# Side-chain swaps in a minibinder against sigma-70

The surface this binder covers on RNA polymerase subunit sigma-70 has two parts. One is a largely helical face where lysines and arginines lie beside hydrophobic side chains. The other is an acidic C-terminal tail ending in leucine.

Target sequence, possibly a single domain of the subunit: MTEKTKDFTKTKKYKSIRQDLLDQLERNGTCGEHYTDLVHDYMDLWVEKKLLSEDIRVRGVTVTYNNGGGQSGVKKNDSIQEKIRVSQQMLNILNALGIKPAQEADDDDEL

Starting binder, 65 residues: SEEELIREAAEARAAILAAMQALVDPDSTPEERELYREWKERIRELLRAGDWEGLREFAQEVAPQ

All structures and binding effects here are computed predictions, not experimental observations. Every swap is in the binder, and each mutant is built from and compared with the reference, the best design up to that point.

## 1. Positions 18 and 39

Swapping alanine 18 to arginine and tryptophan 39 to leucine is predicted to be severely damaging. In the reference, Ala18 grazes target Gln88, while Trp39 in helix 2 rests on target Ile84. The mutant cannot be placed reliably. Leucine may cover Ile84 less well than the broad indole ring, though the added arginine could also be responsible.

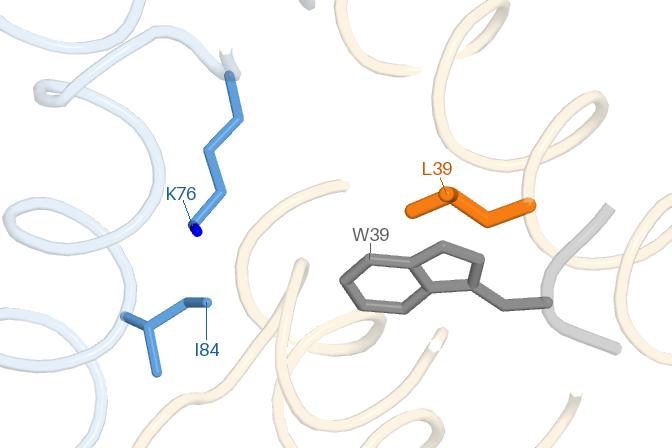
Tryptophan 39 to leucine near target Lys76 and Ile84, with the old side chain gray, the new one orange and target residues blue. Each close-up shows one of several predicted models, with close polar atoms joined by dashes; a bond that most other predictions lack is treated as absent in the text.

## 2. Positions 17, 44 and 64

With leucine 17 to histidine, arginine 44 to lysine and proline 64 to tyrosine, the modelled interface deteriorates. Leu17 and Arg44 originally touch target Leu111, Arg44 pairs with target Asp107 and Glu110, and Pro64 lies against target Ile84 and Arg85. Both patches are involved and the new pose is uncertain, so the cause stays open.

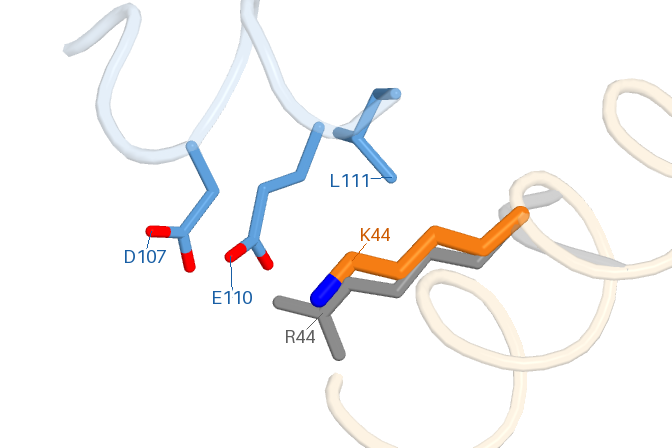
Arginine 44 to lysine, overlaid on the reference pose beside target Asp107, Glu110 and Leu111.

## 3. Positions 28 and 40

Serine 28 to aspartate with lysine 40 to arginine is predicted to be highly damaging. Loop residue Ser28 normally hydrogen-bonds to target Lys83, and Lys40 forms a salt bridge with target Asp107. Both new charges look complementary, yet no dependable pose emerges, suggesting that geometry matters as well.

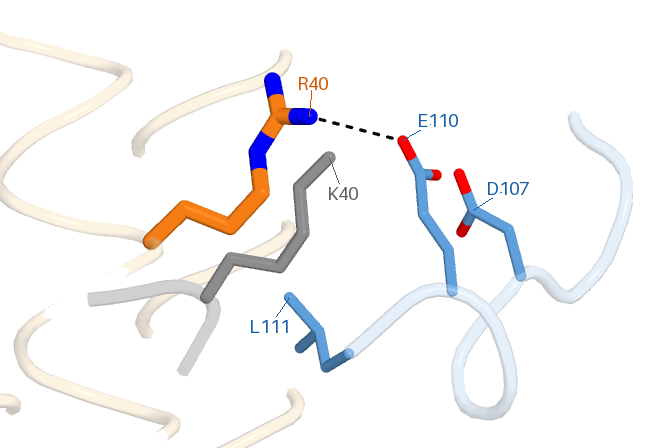
Lysine 40 to arginine with target Asp107, Glu110 and Leu111.

## 4. Positions 23, 28 and 29

This mutant combines leucine 23 to methionine, serine 28 to aspartate and threonine 29 to proline, and the modelled interface deteriorates sharply. The original residues meet target Ile80 (lightly), Lys83 and Arg57 respectively; the new contacts are unresolved. Asp28 recurs and might crowd an already acidic loop with negative charge, but it is not tested alone.

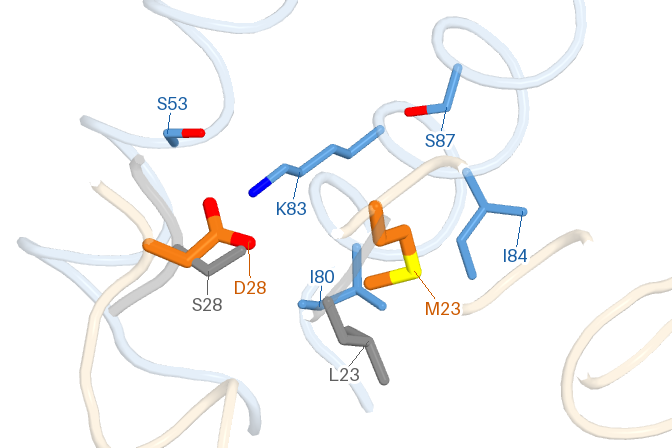
Leucine 23 to methionine and serine 28 to aspartate, overlaid on the reference pose near target Ser53, Ile80 and Lys83.

## 5. Positions 32 and 61

Changing glutamate 32 to phenylalanine and glutamate 61 to alanine is predicted to be very damaging. In the reference, Glu32 lies against target Ile56 and pairs with target Lys83, whereas Glu61 only brushes target Lys76. The mutant's placement is unreliable, plausibly because phenylalanine cannot replace the salt bridge.

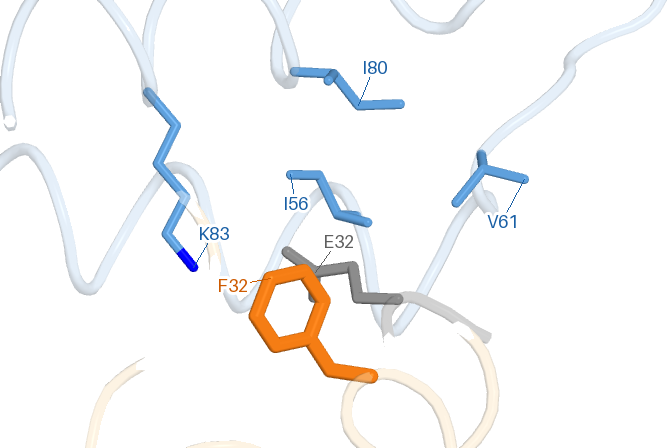
Glutamate 32 to phenylalanine among target Ile56, Val61, Ile80 and Lys83.

## 6. Positions 17 and 63

Leucine 17 to arginine plus alanine 63 to valine is predicted to be tolerated, leaving the reference unchanged. Leu17's packing against target Leu111 and Ala63's glancing contact with target Gln81 disappear, and neither replacement finds a steady partner. Binder Arg44 also loses its salt bridge to target Glu110, so these contacts appear dispensable here.

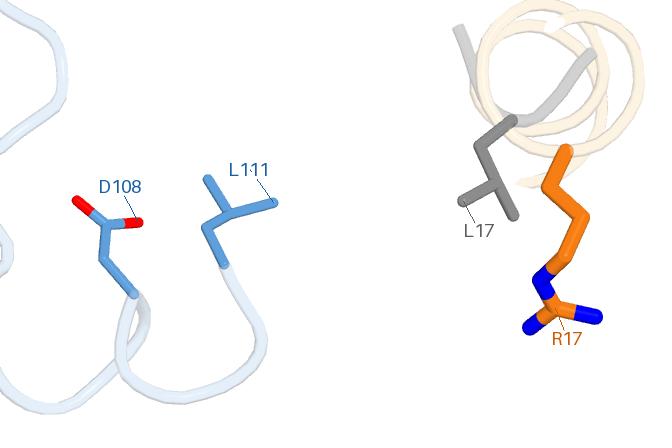
Leucine 17 to arginine near target Asp108 and Leu111.

## 7. Positions 40 and 64

After lysine 40 to methionine and proline 64 to histidine, the modelled interface deteriorates. Methionine lacks the charge that pairs Lys40 with target Asp107, and histidine replaces a rigid ring seated on target Ile84 and Arg85. Either could matter, and the new pose is too uncertain to interpret.

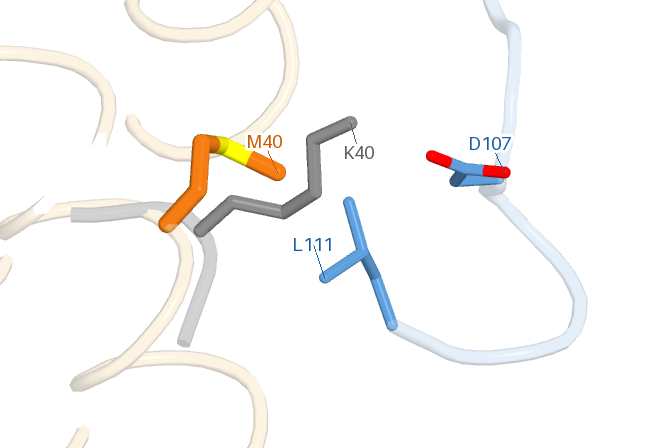
Lysine 40 to methionine, overlaid on the reference pose beside target Asp107 and Leu111.

## 8. Positions 25, 44 and 63

Together, aspartate 25 to tyrosine, arginine 44 to methionine and alanine 63 to leucine are predicted to be severely damaging. Asp25 ordinarily bridges target Lys49 and Lys83, Arg44 pairs with the acidic tail, and Ala63 hardly reaches the target. Removing charge pairs at both patches may explain why no convincing pose remains.

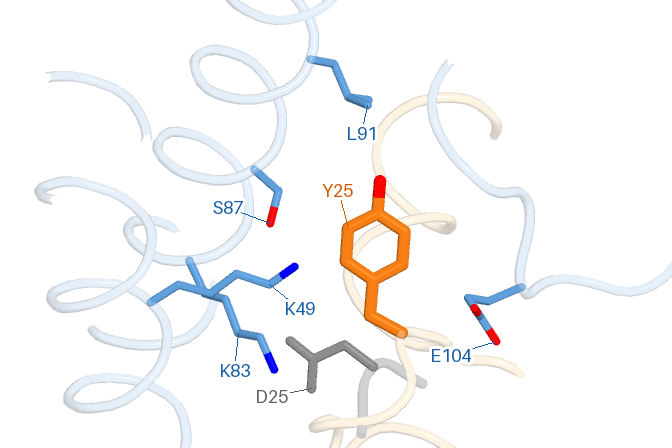
Aspartate 25 to tyrosine with target Lys49, Lys83 and Ser87.

## 9. Positions 25 and 32

With aspartate 25 to glycine and glutamate 32 to aspartate, the modelled interface deteriorates greatly. Both original acids pair with target Lys83. Glycine removes one carboxylate and aspartate shortens the other's reach, which probably leaves that lysine poorly held, although the mutant's contacts cannot be assigned.

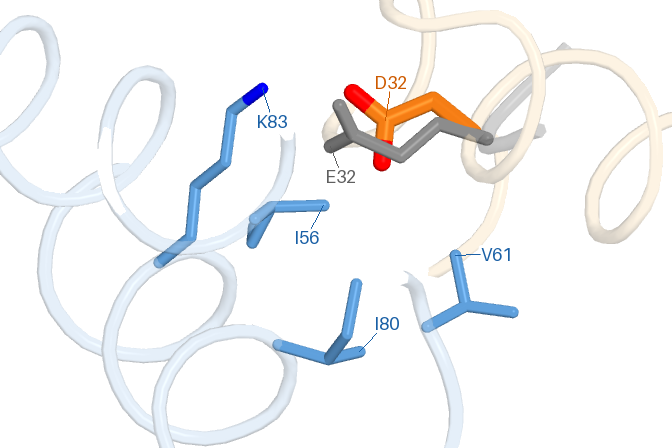
Glutamate 32 to aspartate, overlaid on the reference pose among target Ile56, Val61, Ile80 and Lys83.

## 10. Positions 17 and 47

Leucine 17 to lysine with leucine 47 to isoleucine is predicted to be advantageous, and this mutant becomes the reference. Both positions still touch target Leu111, as lysine's long hydrocarbon stem allows. Its charge may also suit the acidic tail, but neither swap is isolated. The gain comes although binder Arg13 stops packing against target Leu111 and binder Ala22 loses contact with target Lys83.

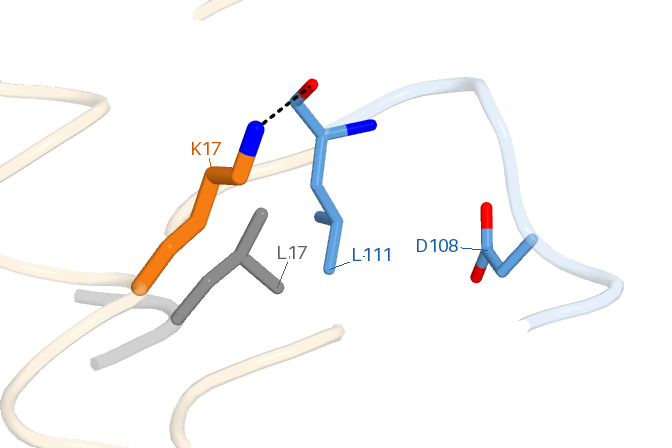
Leucine 17 to lysine near target Asp108 and Leu111.

## 11. Positions 17 and 43

Swapping lysine 17 to methionine and isoleucine 43 to methionine makes the modelled interface deteriorate sharply. In the reference, Lys17 rests on target Leu111 and Ile43 just reaches it; the mutant has no trustworthy placement. Lost charge is at most a partial explanation, since the starting design docks with uncharged Leu17.

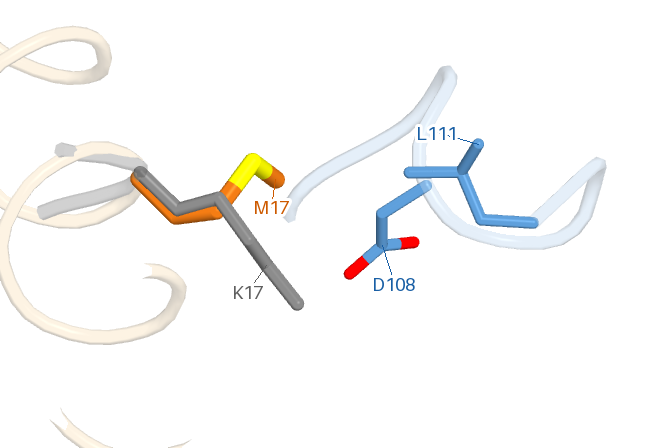
Lysine 17 to methionine near target Asp108 and Leu111.

## 12. Positions 15, 43 and 63

With alanine 15 to glycine, isoleucine 43 to leucine and alanine 63 to valine, the modelled interface improves, and all three swaps carry forward. Leu43 in helix 2 packs against target Leu111, which isoleucine only grazes. Neither Gly15 nor Val63 holds a steady target contact, so leucine's different branching is a plausible but unproven cause.

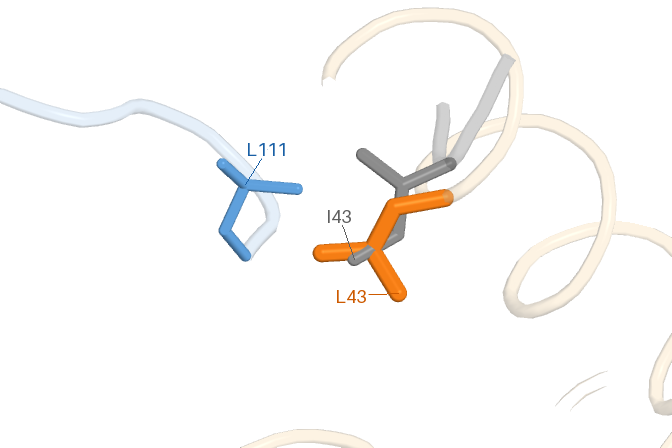
Isoleucine 43 to leucine beside target Leu111.

## 13. Positions 29 and 57

Threonine 29 to proline and glutamate 57 to arginine are jointly predicted to be advantageous, and both enter the reference. Pro29 keeps threonine's contact with target Arg57 but not target Ile56. The binder's own position 57, in helix 3, has no steady target contact before or after.

Binder Ala22 and Leu23 gain backbone hydrogen bonds to target Ser87 and Lys83 respectively, while some packing against target Lys50, Val61 and Ile80 is lost. Proline may stiffen the loop favorably. Its presence here suggests that mutant 4 suffers from its other swaps or its different background.

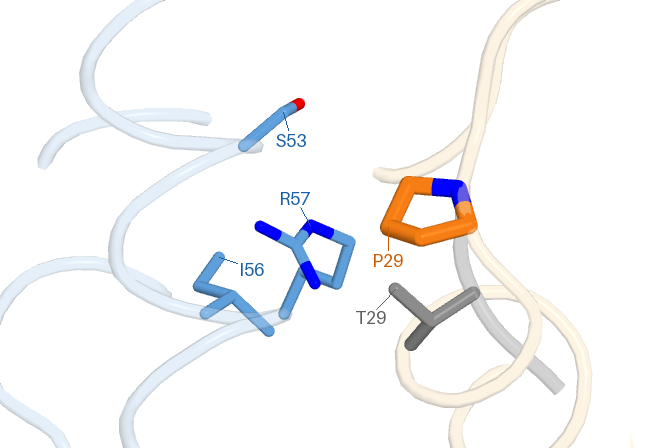
Threonine 29 to proline with target Ser53, Ile56 and Arg57.

## 14. Positions 22, 27 and 31

Combining alanine 22 to glutamate, aspartate 27 to phenylalanine and glutamate 31 to histidine is predicted to be highly damaging. In the reference, Ala22 fits against target Ile84 and Gln88, Asp27 pairs with target Lys50, and Glu31 leans on target Arg57. No reliable pose results, perhaps because of crowding at position 22 or the loss of two acids facing basic residues.

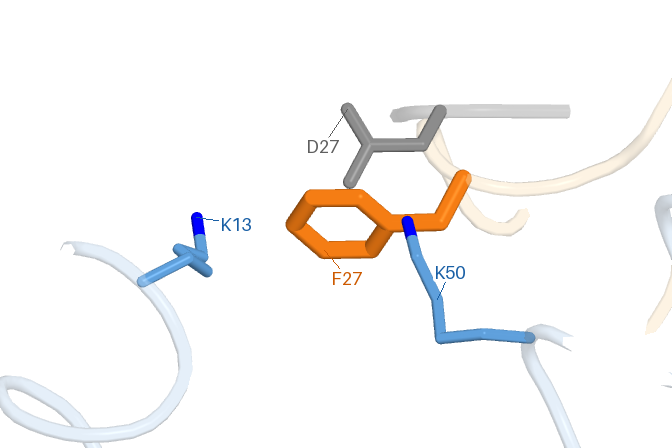
Aspartate 27 to phenylalanine, overlaid on the reference pose with target Lys13 and Lys50.

## 15. Positions 28, 31 and 43

On changing serine 28 to alanine, glutamate 31 to aspartate and leucine 43 to methionine, the modelled interface deteriorates greatly. Position 28's faint contact moves from target Lys83 to Arg57, and position 31 trades target Arg57 for Val61. Met43 only skims target Leu111, and binder Lys17 loses that residue altogether. Despite new contacts elsewhere, a looser hold on the tail may be responsible; Met43 also appears in mutant 11.

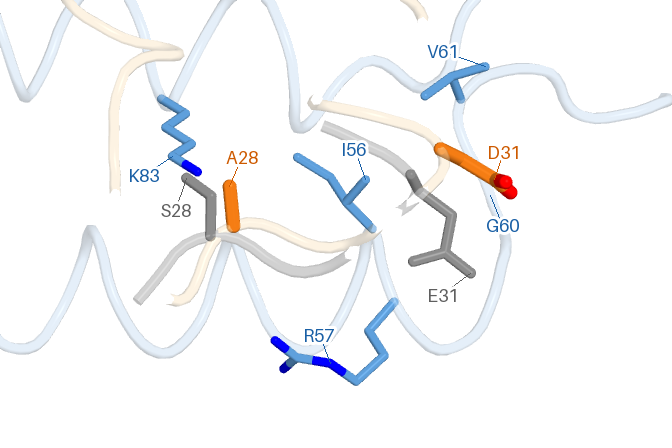
Glutamate 31 to aspartate and serine 28 to alanine near target Arg57, Val61 and Lys83.

## 16. Positions 13 and 36

Arginine 13 to asparagine with tyrosine 36 to histidine is predicted to be very damaging. Arg13 lies against target Leu111 and hydrogen-bonds to its backbone, whereas the shorter asparagine scarcely reaches it. The binder shifts and sheds contacts with target Arg57, Lys83 and Gln88. Position 36 has no steady target partner in either design, making the arginine's loss the likelier cause.

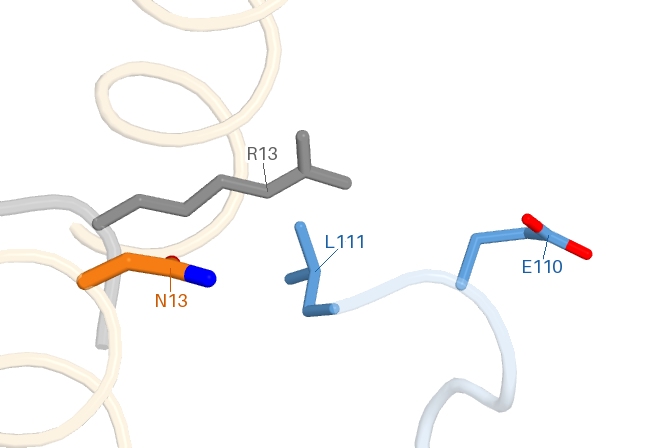
Arginine 13 to asparagine beside target Glu110 and Leu111.

## 17. Positions 20, 64 and 65

With methionine 20 to tryptophan, proline 64 to serine and glutamine 65 to aspartate, the modelled interface deteriorates severely. In the reference, Pro64 covers target Ile84 and Arg85, Gln65 brushes that arginine, and Met20 has no lasting target contact. The new pose is uncertain. Serine may offer too little packing surface, or tryptophan may disturb the binder's fold.

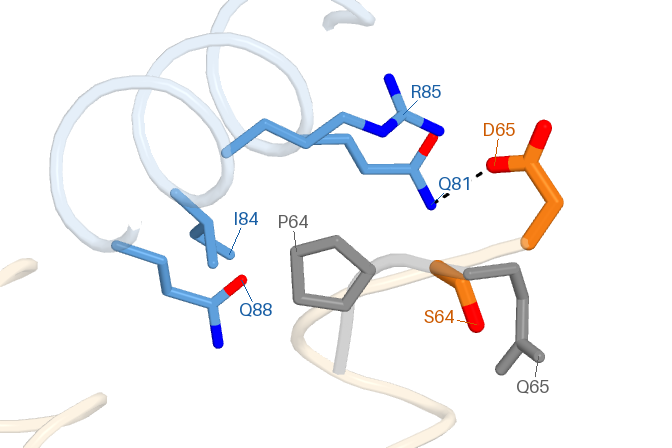
Proline 64 to serine and glutamine 65 to aspartate near target Gln81, Ile84, Arg85 and Gln88.

## The resulting design

Mutant 13 is the best overall, with a modelled interface greatly improved over the start. It carries Gly15, Lys17, Pro29, Leu43, Ile47, Arg57 and Val63.

Final binder: SEEELIREAAEARAGIKAAMQALVDPDSPPEERELYREWKERLRELIRAGDWEGLRRFAQEVVPQ

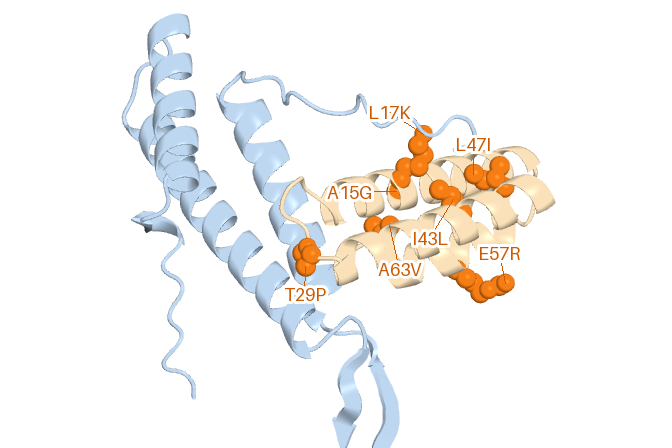
The final complex, with the target pale blue, the binder pale orange and side chains that differ from the start as orange spheres.

## What this target wants from a binder

On the helical face, the predictions favor acids opposite lysines: binder Asp25 with target Lys49 and Lys83, Asp27 with target Lys50, and the longer Glu32 with target Lys83. Binder Pro29 and Glu31 rest on target Arg57. Target Ile80 and Ile84 call for nonpolar cover, shared among the binder's small Ala19 and Ala22, its larger Leu23, Leu35 and Trp39, and Pro64.

At the tail, the predictions favor enclosing target Leu111 with branched hydrophobic side chains at binder positions 43 and 47 and long basic ones at 13, 17 and 40. Binder Arg13 and Lys17 also hydrogen-bond to its backbone.

Because every mutant combines swaps, rules for single positions remain inferences. The predictions argue against removing or shortening the binder's interface acids, shrinking Arg13 or Trp39, replacing Pro64, and introducing aspartate at 28 or methionine at 43.